An asparagine stands out on this face of lactoylglutathione lyase from Lactococcus. Its amide, able both to give and to accept hydrogen bonds, sits at the start of a strand in a site rich in leucine, isoleucine and valine, with some serines and threonines mixed in. Here a nanobody aimed at that surface is changed by one or two swaps at a time. Every structure and binding effect described is a computed prediction, and nothing has been measured.

The target sequence: MITLNVNSLVNAEIFWKTLGLEDEIALNEAPESVPQNLAVEVKHLKEIYDKVVDLGLALSPITATADHRQLFSFVGPEGNLFILIEQEQK

The starting nanobody: QVKLEESGGGLVQAGGSLRLSCAASGSTSSLYVMGWFRQAPGKEREFVADILLLFGITYYADSVKGRFTIYRDNYKNTVYLQMNSLKPEDTAVYYCNAFDLDDGENYWGQGTQVTVSS

Modelled complex:
């Protein structure tokens, strides 16, 4: 789980719940927060990818890390670049 | 570790152009994205442009779209920011940024000053 500073807590809660990632991201309201690059490990990466496509957000194609985990990135509503990496299974 | 070194800043008249360079050195094989942020005095650092190194896909802040172009040198770990039609509000210290997939870290340069006079 990562902590994300957001300008609008309400909008961010809706967004991450829409992606099904409310358990992976803890939100902190910080009105003067600025965009940054963030890596997030997620389950079900392809499902999330399809949701991001449906939202019309700018995103990369899916590729893989050197250890063969899938990843893609997208630009969130406050300008952060999120790099989503599929979590290793036990 | 990754080191980033910016260059190309300076003083320029409004309407002019500058090209910034950022050379990455060290353990660069797992860099995913490189980009530029800027900080004007008394303001917070803001995003300017990114390039995804594998894909060549670029992203721009709305305030610079159509005026700035980020691109990379295919033969070096160097990215450039071509800044055209410069305005006084573009005056800032410009910082190079890189994100490394291997350690999950953001790296920052020391910054290069850009000053646009009216």

Residues are numbered sequentially along each chain, with no antibody scheme. In the starting model, the binder's CDR3 meets that asparagine, target Asn37, through hydrogen bonds from Asn97 and Asn106, while its Phe99 and Leu101 cover nonpolar strand residues. Tyr32 and Val33 of CDR1 also lie on the strands. CDR2 contributes Leu54, Phe55 and Tyr59, and framework Phe47 rests against target Pro35. Each step is compared with the reference, the best design so far, which to begin with is this one.

The first step, Phe55→Trp in CDR2, performs about level with the reference in silico. The phenyl ring lies against target Ser60, Pro61 and Thr63, and the larger indole covers the same residues. Proline makes a good seat for either flat ring, and the added bulk finds no new partner. Phe55 stays.

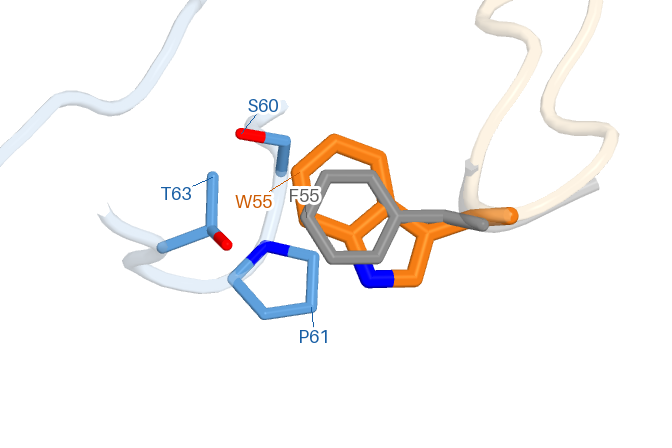
Phe55→Trp, with the old side chain in gray, the new one in orange, and target Ser60, Pro61 and Thr63 in blue. Only one of the repeated predictions is pictured each time, with dashes for its possible hydrogen bonds; some don't hold up in repeat predictions, and the text doesn't count them.

Asn97→Arg, in CDR3, underperforms in silico. Binder Asn97 hydrogen-bonds to target Asn37, and with arginine there the nanobody cannot be placed reliably. Arginine can donate hydrogen bonds too, but it is charged and much longer, so it probably overshoots a partner that a short amide reaches comfortably.

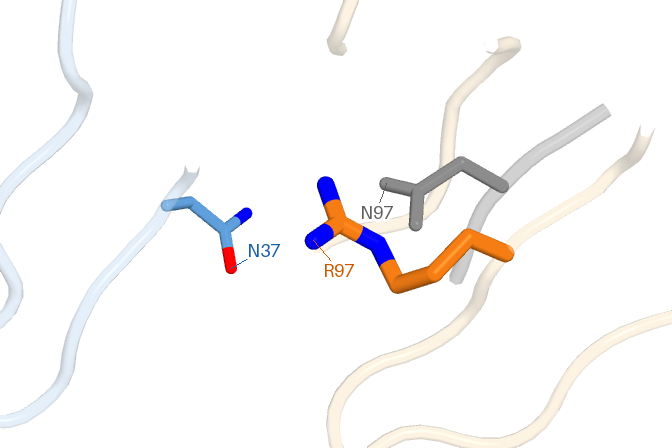
Asn97→Arg beside target Asn37.

Next comes Ile57→Phe + Phe99→Tyr, which also underperforms the reference. In the binder, Ile57 of CDR2 only grazes target Ser60 and Pro61, whereas Phe99 sits on target Ala39 and Ile83. The variant's position on the target is uncertain. A hydroxyl may be unwelcome on that nonpolar patch, or a ring at 57 may crowd CDR2, and this step cannot separate the two.

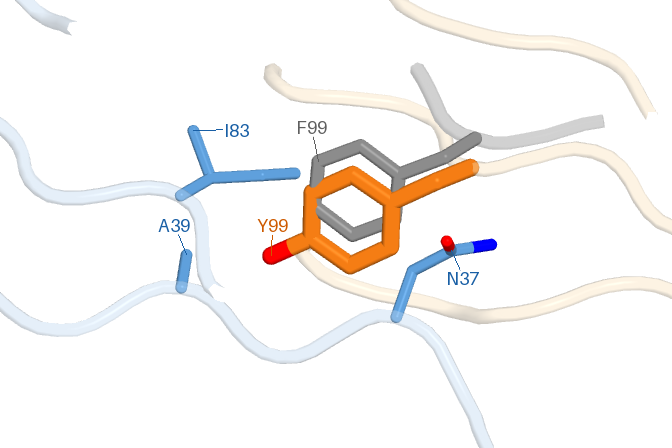
Phe99→Tyr with target Asn37, Ala39 and Ile83.

With Phe99→Asp alone, the design underperforms by a wide margin in silico. The ring that covers target Ala39 and Ile83 gives way to a short carboxylate, and no dependable model of the complex results. Burying a charge against hydrocarbon means stripping away its water with nothing in return, which likely adds to the cost of the lost packing.

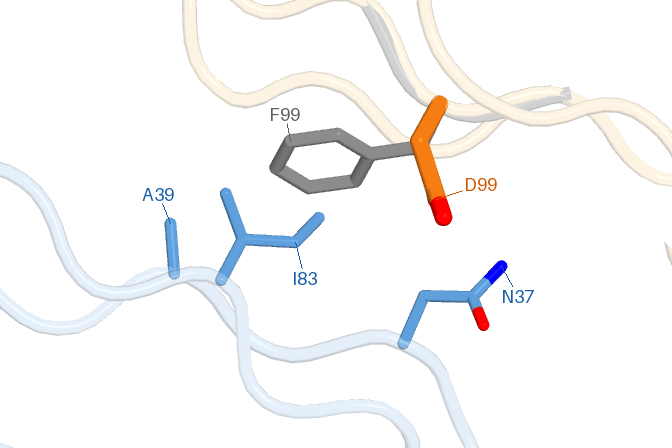
Phe99→Asp laid onto the reference pose, near target Asn37, Ala39 and Ile83.

In CDR1, Tyr32→Ile underperforms. The tyrosine lies across target Leu71, Ser73 and Ile83 and hydrogen-bonds to that serine, a natural match for a greasy surface with a polar spot. Isoleucine keeps the grease but has neither the reach nor the hydroxyl. That is a plausible cause, though the variant's own contacts are too uncertain to read.

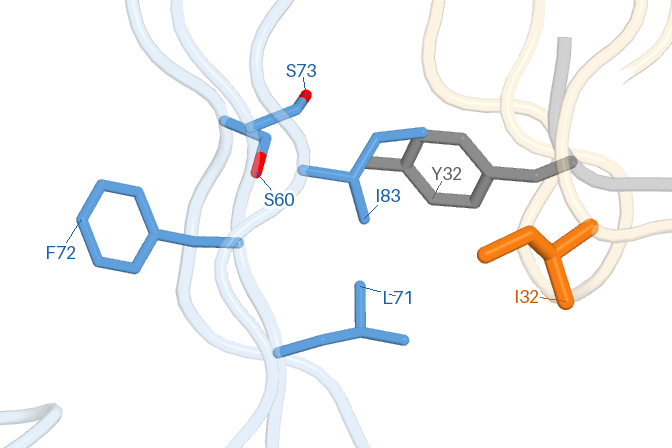
Tyr32→Ile among target Ser60, Leu71, Phe72, Ser73 and Ile83.

The pair Leu54→Asp + Asn106→Tyr far outperforms the reference in silico. Binder Asn106 hydrogen-bonds to the backbone of target Asn37, and the longer tyrosine reaches the backbone of both Asn37 and Ala39. In CDR2, Leu54 leans on target Thr63, while the aspartate replacing it holds no lasting contact. Elsewhere, binder Asp50 gains a hydrogen bond to target Asn37, binder Phe99 extends to target Ile85, and binder Val33 leaves target Leu81.

The contacts point toward position 106, but trading a leucine for a water-friendly residue at 54 could help too, so neither swap gets sole credit. Both are carried into the new reference.

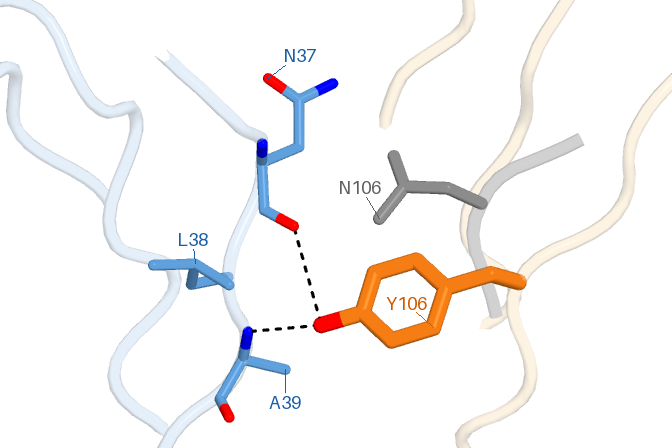
Asn106→Tyr alongside target Asn37, Leu38 and Ala39.

Against this reference, Asp50→His in CDR2 underperforms badly. It removes the carboxylate that accepts a hydrogen bond from target Asn37, and the prediction no longer settles on a trustworthy arrangement. Histidine is bulkier and mostly neutral, so it probably cannot meet the amide in the same way.

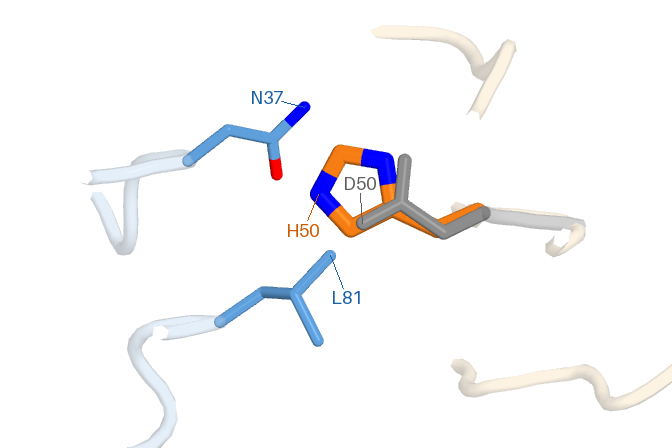
Asp50→His with target Asn37 and Leu81.

Phe55→Leu + Phe99→Ile strongly underperforms in silico. In the reference, the first ring covers target Ser60, Pro61 and Thr63, and the second covers target Ala39, Ile83 and Ile85. Both replacements are hydrophobic, yet the variant has no clear placement. Hydrophobicity alone seems insufficient at one or both positions, perhaps because a branched chain offers less flat surface than a ring.

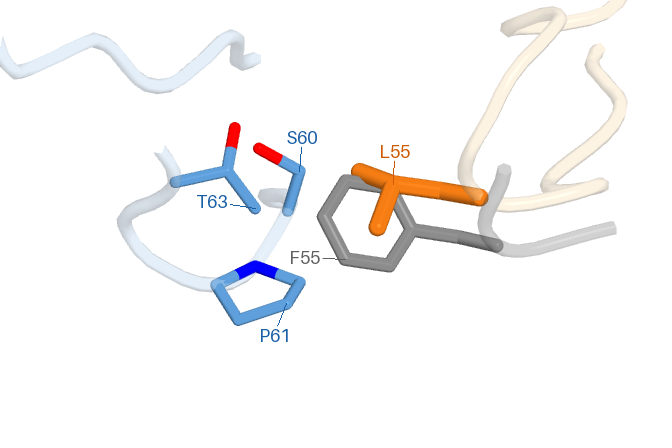
Phe55→Leu next to target Ser60, Pro61 and Thr63.

Phe55→Trp returns, now in the design carrying Asp54 and Tyr106, and this time it underperforms. The indole again touches target Ser60, Pro61 and Thr63, just as phenylalanine does, and binder Tyr106 even adds packing against target Asn37. The contacts do not explain the drop. A swap that is neutral in one background can carry a predicted cost in another.

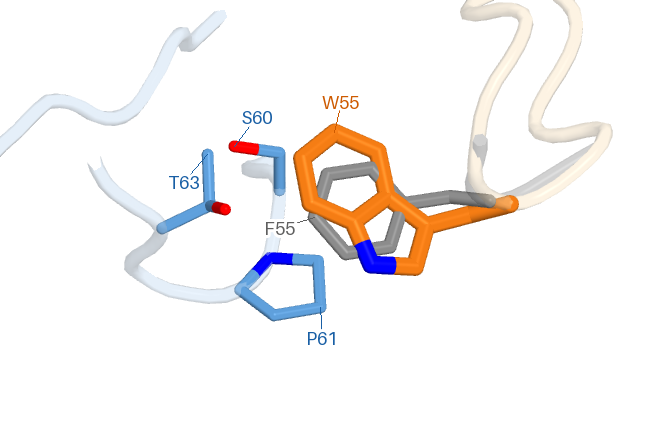
Phe55→Trp against target Ser60, Pro61 and Thr63.

Combining Leu52→Asn + Phe99→Ile gives a design that underperforms heavily in silico. Binder Leu52, in CDR2, only brushes target Ser60, Ser73 and Leu81, while Phe99 rests on target Ala39, Ile83 and Ile85. The new side chains cannot be located with any certainty. Both pairs containing Phe99→Ile fare very poorly, which casts suspicion on that swap without isolating it.

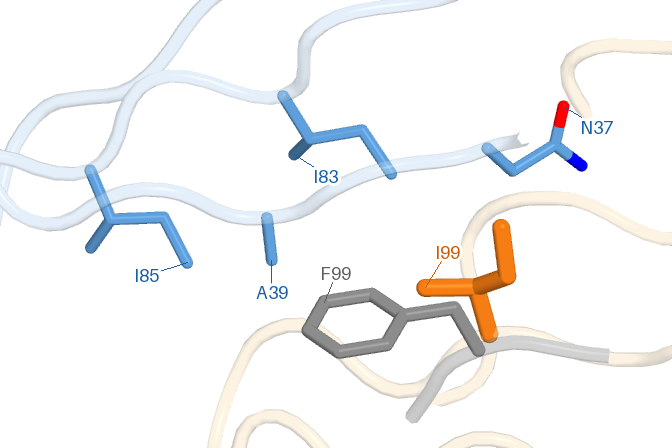
Phe99→Ile laid onto the reference pose, with target Asn37, Ala39, Ile83 and Ile85.

On its own, Leu52→Tyr underperforms by a large margin. Leucine's light contact with target Ser60, Ser73 and Leu81 might look like room to grow, but the tyrosine variant yields no convincing complex. The space is probably too tight for a long, rigid ring, or the leucine may help hold CDR2 in shape.

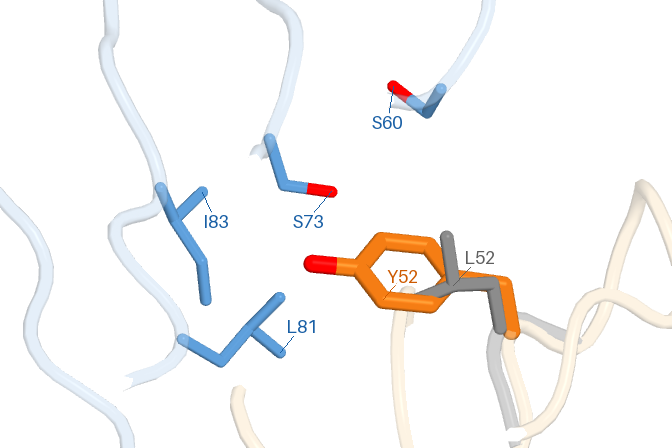
Leu52→Tyr overlaid on the reference pose, among target Ser60, Ser73, Leu81 and Ile83.

The step Leu52→Phe + Tyr59→Gly also severely underperforms in silico. It puts another ring in place of the lightly touching leucine and removes the binder side chain that covers target Val75 and Leu81. No reliable binding geometry emerges. Crowding at 52 would agree with the previous step, but glycine's lost packing and added flexibility could matter as much.

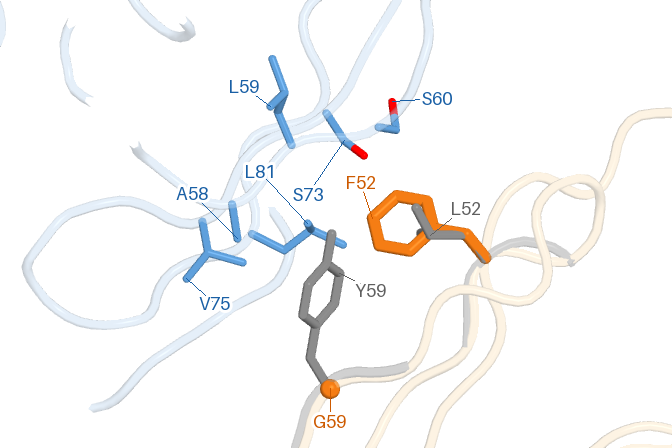
Leu52→Phe + Tyr59→Gly laid onto the reference pose, with target Ala58, Leu59, Ser60, Ser73, Val75 and Leu81.

With Tyr32→Phe, the nanobody underperforms sharply. In the current reference, the tyrosine hydrogen-bonds to target Ser60 and Ser73, including the latter's backbone, and lies against target Leu71, Ser73 and Ile83. Phenylalanine lacks only the hydroxyl, yet the model loses its sure placement. Together with the isoleucine result, this suggests that the hydroxyl anchors CDR1 in a way nonpolar contact cannot.

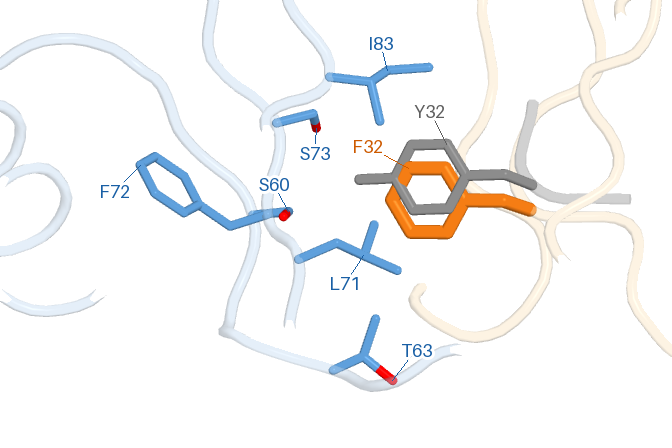
Tyr32→Phe with target Ser60, Thr63, Leu71, Phe72, Ser73 and Ile83.

The same chemical change in CDR3, Tyr106→Phe, outperforms the reference in silico. Tyrosine's hydrogen bonds to the backbone of target Asn37 and Ala39 disappear, and the plain ring instead nestles against target Asn37, Leu38, Ala39 and Ile83. The framework gains contacts too, with binder Phe37 meeting target Asn37 and binder Glu46 meeting target Val34. Without a hydroxyl to satisfy, the ring can apparently settle into packing that is worth more than the bonds it gives up. Phe106 joins Asp54 in the reference.

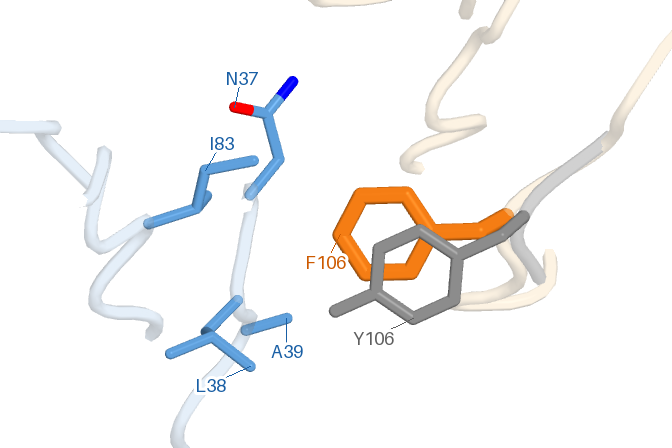
Tyr106→Phe beside target Asn37, Leu38, Ala39 and Ile83.

Asp54→Glu + Phe106→Asn greatly underperforms in silico. The glutamate reaches target Thr63 with a hydrogen bond, where aspartate has no stable partner, and the asparagine bonds to the side chain and backbone of target Asn37 in place of the ring's broad packing. Binder Val33, Tyr59 and Phe99 pick up contacts with target Leu81, Ala58 and Asn37, respectively. However, binder Tyr32 loses its bond to target Ser60, and the framework contacts just gained vanish. The new hydrogen bonds seem a poor exchange for the ring, although Glu54 may share the blame.

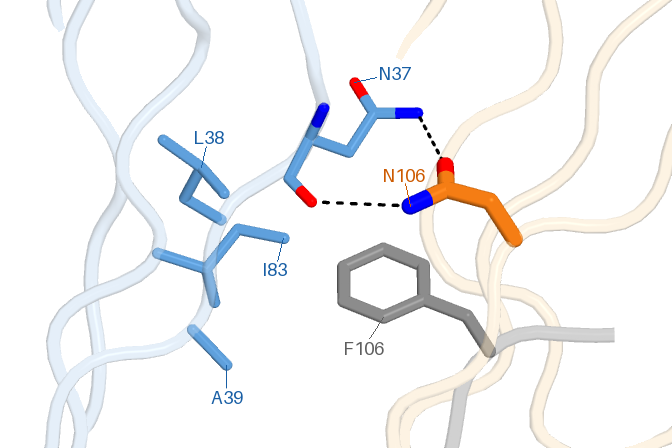
Phe106→Asn with target Asn37, Leu38, Ala39 and Ile83.

Taken alone, Phe106→Ile underperforms by a long way. Isoleucine is nonpolar, like the ring that spans target Asn37, Leu38, Ala39 and Ile83, but its variant cannot be positioned with confidence. Being shorter and branched near the backbone, it probably cannot cover the same stretch. Phe106 stays.

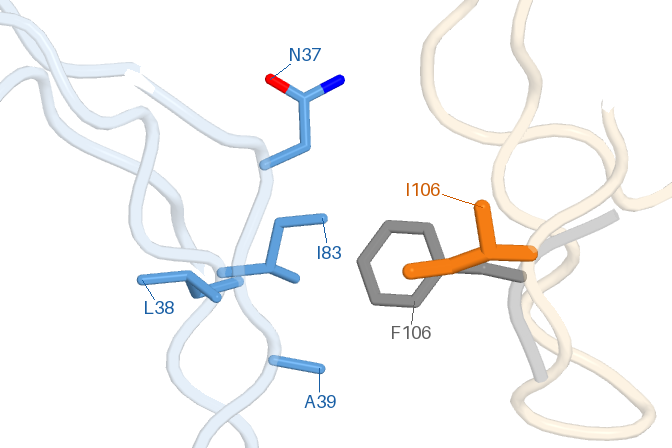
Phe106→Ile near target Asn37, Leu38, Ala39 and Ile83.

The best design overall is the starting nanobody with Leu54→Asp + Asn106→Phe. It far outperforms the start in silico, and its interface is predicted with confidence.

Its sequence: QVKLEESGGGLVQAGGSLRLSCAASGSTSSLYVMGWFRQAPGKEREFVADILLDFGITYYADSVKGRFTIYRDNYKNTVYLQMNSLKPEDTAVYYCNAFDLDDGEFYWGQGTQVTVSS

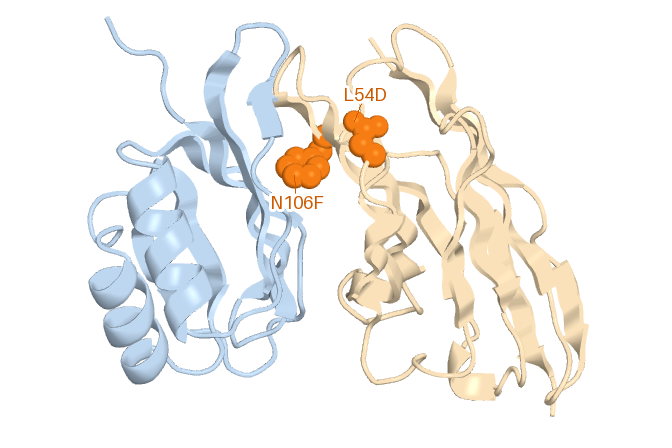
The whole final complex, with the target in pale blue, the binder in pale orange, and the side chains from Leu54→Asp + Asn106→Phe as orange spheres.

For this target, the predictions favor aromatic rings over the nonpolar strands, with polar groups placed where the target can answer them. Binder position 106 does best as phenylalanine, lying along target Asn37 to Ala39 and reaching Ile83. Position 99 is also best left as phenylalanine, over target Ala39, Ile83 and Ile85. Position 32 calls for tyrosine, whose hydroxyl finds target Ser60 and Ser73. Near target Asn37, the models prefer the binder's short, polar Asp50 and Asn97 to the larger residues tried.

Around that core, the favored design keeps Phe55 on target Pro61, Tyr59 on target Val75 and Leu81, and Leu101 on target Leu71, while its framework meets target Val34 to Asn37. Binder position 54 can be polar and need not touch the target. The predictions argue against a negative charge at 99, extra bulk at 52 or 55, and trading the interface rings for smaller side chains, even hydrophobic ones. They also favor judging each hydroxyl by its surroundings: keep it at 32, and leave it off at 106.